An aspartate in a loop stood out at this site, offering both its charged side chain and its backbone to a binder, with other acidic residues nearby. The target was a DUF3828 domain-containing protein from a Verrucomicrobiota bacterium, and the binder a helical minibinder of 67 residues. All structures and binding effects here were computed; none were measured.

Target sequence: MADLVFVTHKIMKRSLILTLILIALASQQLTAETAKSVAQSSPEGLVADLYKLDEKKQSPFSQTKDHDLVTKYFSERLAQLIWKDAVKSKGEVGALDADPLYDAQDFDIKKFSLRKSKSEKDSAEVIASFENMGHKTEITFSLVLTKTGWKISDIKYADGRHLVGLLSGK

Starting binder: MLTAEEIRKEFFYLVDVARRGGYPESKIREAEDFFYKHIDVLSEEDRELFIARIKRLYRLRRRRLAR

That aspartate was the target's Asp103. Below, residues numbered up to 67 belong to the binder, and higher numbers to the target. Each variant was compared with the template, the best design up to that point.

## Variant 1

For Arg19 to Trp with Arg20 to Tyr, the predicted effect on binding was strongly unfavorable. Both arginines of helix 1 had formed salt bridges with the target's Asp103 and hydrogen-bonded to its backbone, and Arg19 had also paired with Asp97. Neutral aromatic rings cannot supply that charge, and no reliable complex emerged.

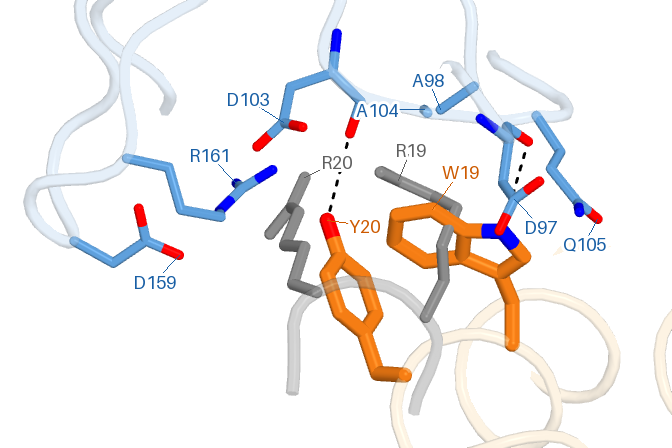
Arg19 to Trp and Arg20 to Tyr near Asp97 and Asp103, with old side chains gray, new ones orange and target residues blue. Dashes in these pictures mark polar contacts in a single prediction; only those that persist from model to model count as bonds in the text.

## Variant 2

When Phe12 to Lys and Arg19 to Lys were applied, predicted binding fell sharply, leaving the placement uncertain. Phe12 had rested against the target's Met133 and Asp106. Lysine lacks both its flat ring and arginine's branched hydrogen-bonding tip, so either loss could have mattered.

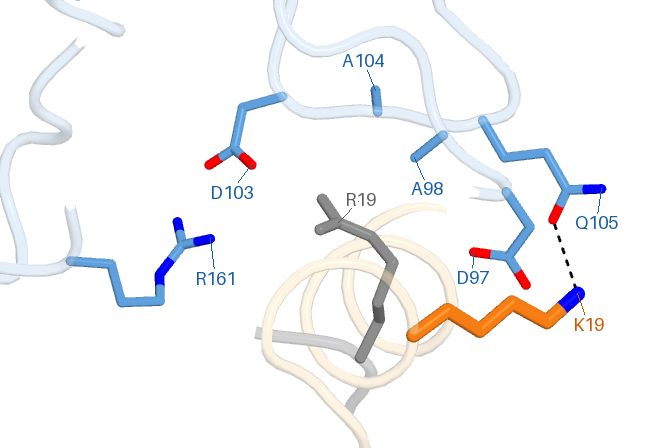
Arg19 to Lys beside the target's Asp97 and Asp103.

## Variant 3

With Glu10 to Gln, Phe12 to Gly and Tyr13 to Arg, modelled binding weakened greatly. Glu10 had hydrogen-bonded to the target's strand residue His135, and Tyr13 had leaned on it. Glycine removed the ring beside Met133 and may also have loosened the helix. No dependable pose remained.

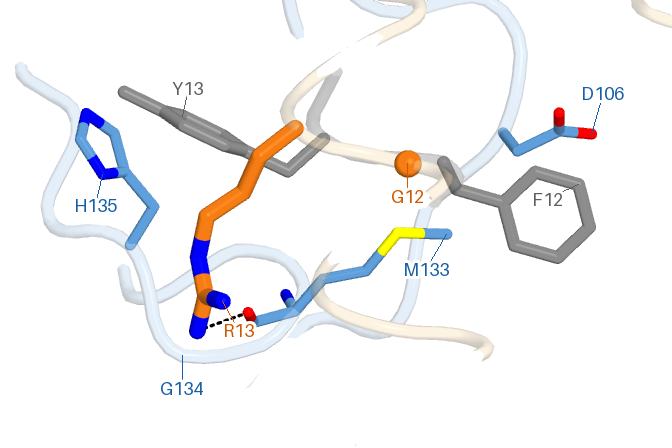
Tyr13 to Arg and Phe12 to Gly near Met133 and His135.

## Variant 4

Due to Tyr23 to Phe and Leu60 to Ile, the predicted interaction was undermined. Phe23, in a binder loop, still touched Asp97 but lacked the hydroxyl that had hydrogen-bonded to it, a plausible cost. Position 60 stayed marginal, and a new salt bridge from Arg64 to Asp97 did not compensate.

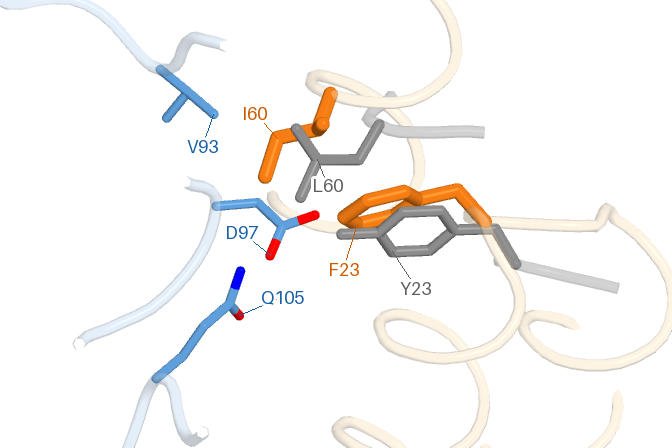
Tyr23 to Phe and Leu60 to Ile with Val93, Asp97 and Gln105.

## Variant 5

For Tyr13 to Leu with Arg19 to Thr, the computed effect was very unfavorable, with no trustworthy pose. Threonine is probably too short to span Asp97 and Asp103, and carries no charge. Leucine also removed the ring against His135.

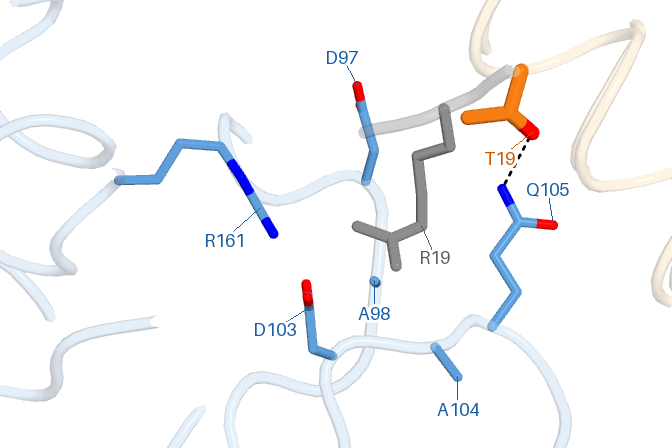
Arg19 to Thr near Asp97, Ala98 and Asp103.

## Variant 6

Once Phe12 to Met, Arg19 to Lys and Arg56 to His were introduced, expected binding dropped steeply and docking became uncertain. Arg56, on helix 3, had hydrogen-bonded to Gln105 and paired with Asp106; histidine is shorter and mostly neutral. Keeping position 12 hydrophobic and position 19 positive was not enough in this combination.

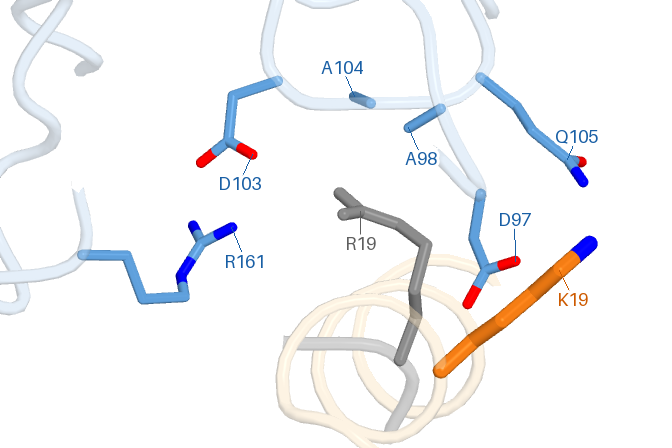
Arg19 to Lys among Asp97, Asp103 and Gln105.

## Variant 7

With Phe12 to Trp, Tyr13 to Ala and Tyr23 to Phe, predicted binding became far weaker, without a settled pose. Tryptophan may have crowded Met133, while alanine offered His135 little surface and phenylalanine had no hydroxyl for Asp97.

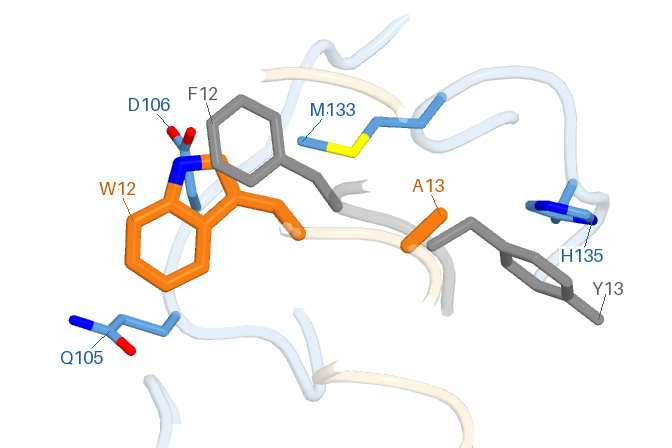
Phe12 to Trp and Tyr13 to Ala near Asp106, Met133 and His135.

## Variant 8

Owing to Arg20 to Pro and Tyr23 to Pro, the modelled interaction was severely undermined, and no convincing complex formed. The side chains that had engaged Asp103 and Asp97 were gone. Proline also lacks a backbone hydrogen-bond donor and may have distorted the end of helix 1.

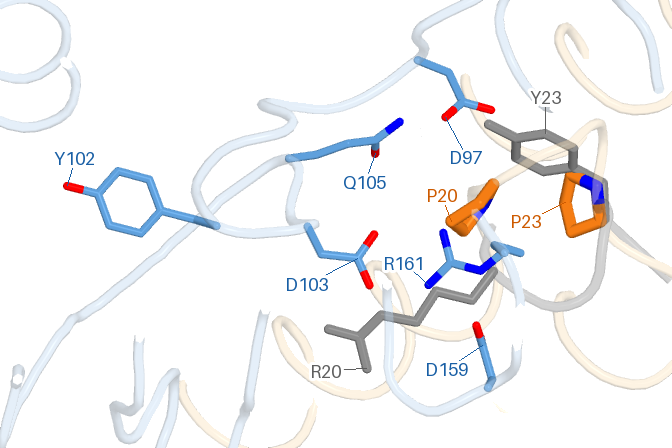
Arg20 to Pro and Tyr23 to Pro, laid onto the template's pose near Asp97 and Asp103.

## Variant 9

For Tyr13 to Lys, Arg19 to Glu and Arg20 to His, the predicted effect was heavily unfavorable. The pose was unresolved, but in the old arrangement Glu19 would have faced Asp97 and Asp103, probably turning attraction into repulsion. The neighboring arginine and the ring on His135 were lost too.

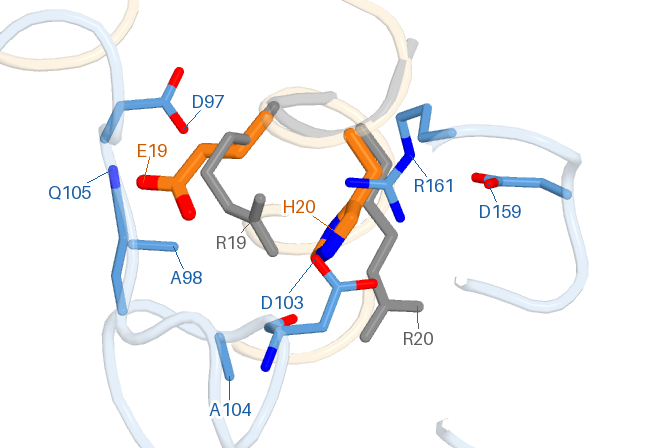
Arg19 to Glu and Arg20 to His, overlaid on the template's pose beside Asp97, Asp103 and Arg161.

## Variant 10

When Phe12 to Leu, Asp16 to Ala and Arg19 to Leu were applied, computed binding plunged, with no reliable placement. Asp16 had touched Ala104 and hydrogen-bonded to the Gln105 backbone. Nonpolar side chains at 16 and 19 probably left the polar target loop without partners.

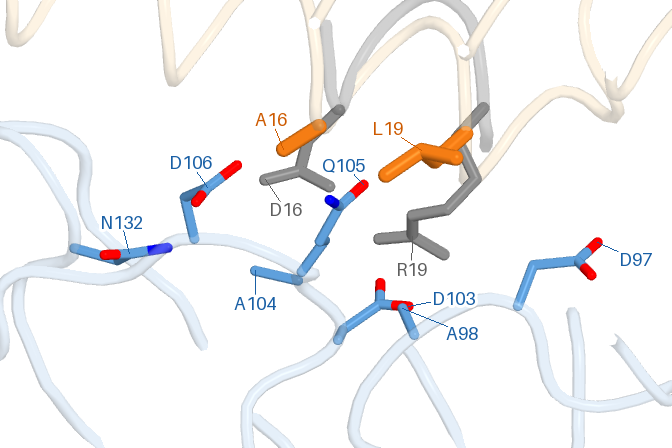
Arg19 to Leu and Asp16 to Ala near Asp103, Ala104 and Gln105.

## Variant 11

With Glu10 to Asp, Tyr23 to His and Arg53 to His, predicted binding weakened drastically and the pose was doubtful. Arg53, on helix 3, had formed a salt bridge with Asp106. Each replacement was shorter, and may have failed to reach His135, Asp97 or Asp106, respectively.

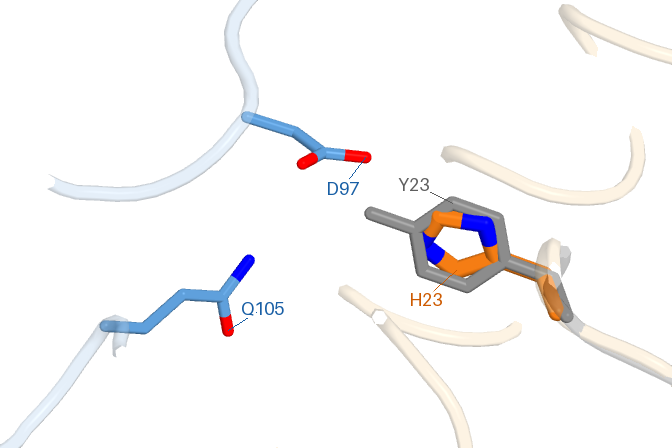
Tyr23 to His, placed on the template's pose with Asp97 and Gln105.

## Variant 12

Due to Tyr13 to His, Asp16 to Asn and Arg29 to Lys, the predicted interaction was reinforced. His13 kept a ring against the target's His135. Asn16 still touched Ala104, but hydrogen-bonded to the backbone of Asp103 instead of Gln105. A neutral amide able to donate hydrogen bonds plausibly suited this acidic loop, although no substitution was tested alone. Position 29, on helix 2, made no lasting target contact before or after. This variant became the template.

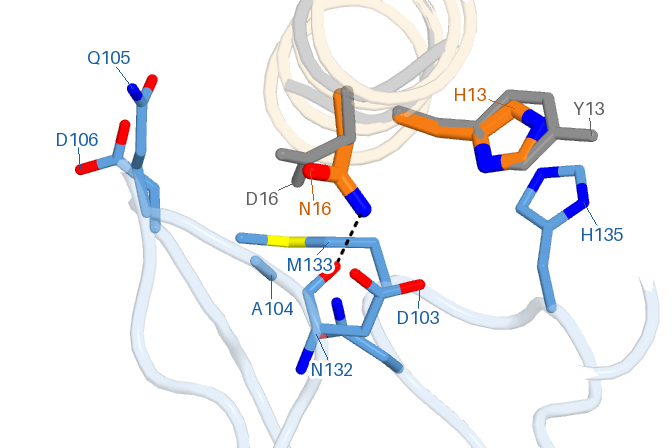
Asp16 to Asn and Tyr13 to His with Asp103, Ala104, Gln105 and His135.

## Variant 13

For Glu10 to Asn, Phe12 to Lys and Tyr23 to His, the expected effect on binding was deeply unfavorable, with no credible pose. Shorter side chains may have broken the hydrogen bonds to His135 and Asp97, while lysine put a charge where a ring had covered Met133.

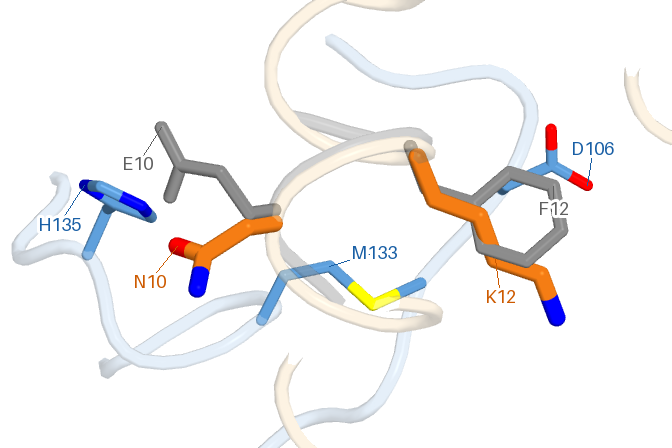
Phe12 to Lys and Glu10 to Asn near Met133 and His135.

## Variant 14

When Arg56 to Tyr and Leu60 to Pro were applied, predicted binding went down. Tyr56 kept a hydrogen bond to Gln105 but lost the salt bridge to Asp106. In the template, Leu60 and Arg63 had rested on Val93; both contacts disappeared, perhaps because proline disturbed helix 3. His13 gained a hydrogen bond to His135, which did not offset the losses.

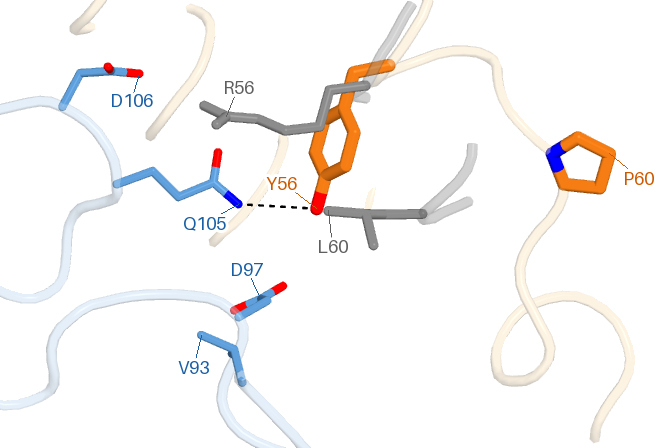
Arg56 to Tyr and Leu60 to Pro with Val93, Gln105 and Asp106.

## Variant 15

With Val15 to Ile, Tyr23 to Ala and Arg56 to Ser, modelled binding weakened. Ile15, like valine, only grazed Gln105, while Ala23 and Ser56 no longer held on to the target. The binder shifted: His13 and Asn16 found new hydrogen bonds, but Asn16 left the Asp103 backbone and Arg19 lost Asp97 and Ala98. The long side chains had apparently helped position helix 1.

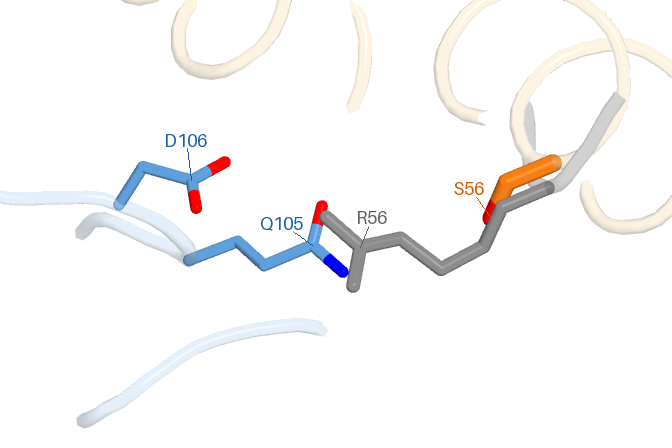
Arg56 to Ser beside Gln105 and Asp106.

## Variant 16

Owing to Arg56 to Tyr and Arg67 to Tyr, the computed interaction was badly undermined. Arg56's salt bridge to Asp106 was forfeited, but the terminal Arg67 had made no persistent contact. The contacts did not explain why the pose became unreliable here when variant 14, also carrying Tyr56, had kept one.

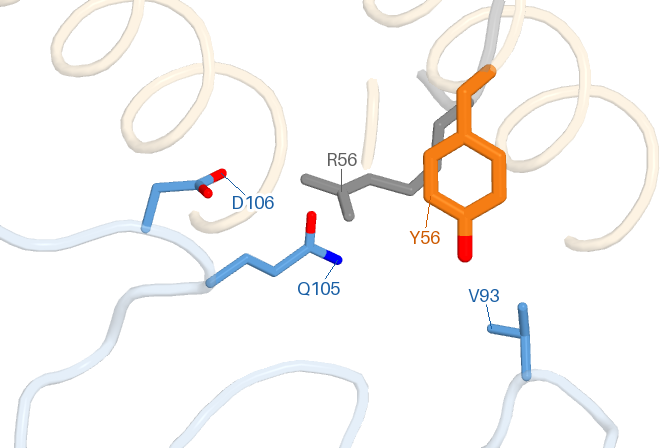
Arg56 to Tyr near Val93, Gln105 and Asp106.

## Variant 17

For Ala4 to Val with Glu25 to Leu, the predicted effect on binding was favorable. Neither position, on helices 1 and 2, steadily touched the target before or after, so any benefit was presumably indirect. Arg56 exchanged its Asp106 salt bridge for a hydrogen bond to the Asp97 backbone, and Arg53 came against Gln105 as Arg19 left it. These changes did not clearly explain the gain. Both substitutions entered the template.

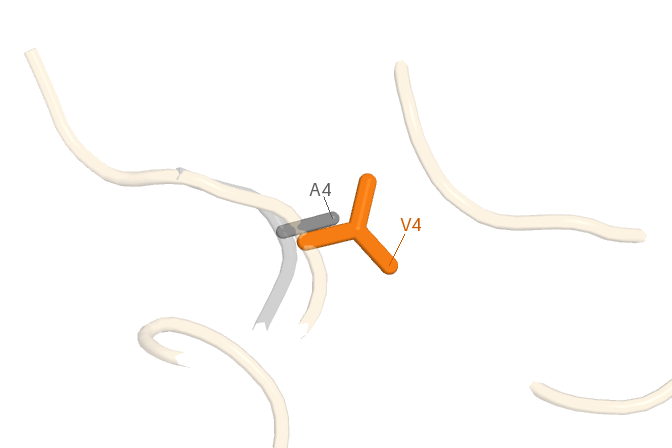
Ala4 to Val, with no target residue close enough to be drawn.

## Variant 18

When Arg19 to Glu and Arg53 to Asp were applied, predicted binding collapsed, leaving no dependable complex. Both reversed the charge of a salt-bridging residue, and probably repelled the former partners: Asp97 and Asp103 for position 19, Asp106 for position 53.

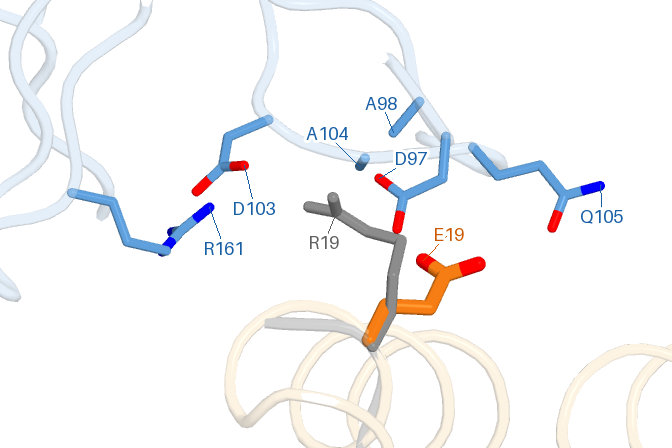
Arg19 to Glu, laid onto the template's pose near Asp97 and Asp103.

## What the predictions favored

The best design was variant 17, carrying Ala4 to Val, Tyr13 to His, Asp16 to Asn, Glu25 to Leu and Arg29 to Lys. It was predicted to bind far better than the starting design, with a confidently modelled interface.

Final binder: MLTVEEIRKEFFHLVNVARRGGYPLSKIKEAEDFFYKHIDVLSEEDRELFIARIKRLYRLRRRRLAR

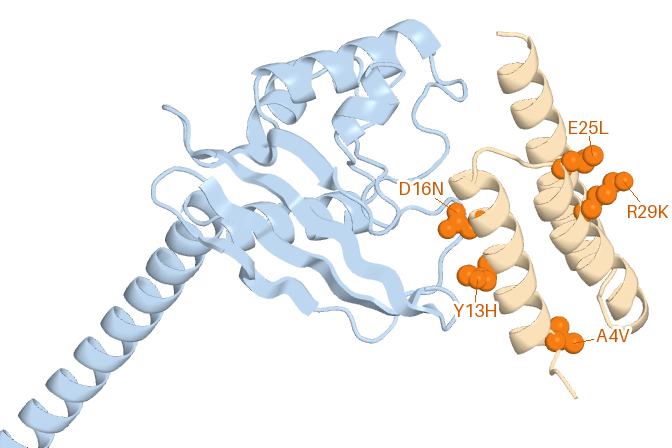
The final complex, with the target pale blue, the binder pale orange and side chains differing from the start as orange spheres.

The predictions favored positive charge and hydrogen-bond donors against the target's acidic loops: Arg19 between Asp97 and Asp103, Arg53 at Asp106 and Lys9 at Asp108. Arg56 reached Gln105 and the Asp97 backbone, Tyr23 offered Asp97 a hydroxyl, and neutral Asn16 bonded to the Asp103 backbone. Arg20 lay against Asp103 and Arg161, despite sharing the latter's charge.

Around this polar center, the favored design kept Phe12 on Met133, a ring at 13 and glutamate at 10 against His135, and Leu60 and Arg63 on Val93.

Every variant replacing Arg19 or Phe12 fared far worse, even with similar side chains, though always alongside other substitutions. The predictions also argued against acidic residues facing the aspartates, shorter side chains at 10, 23, 53 and 56, and proline in the contacting helices.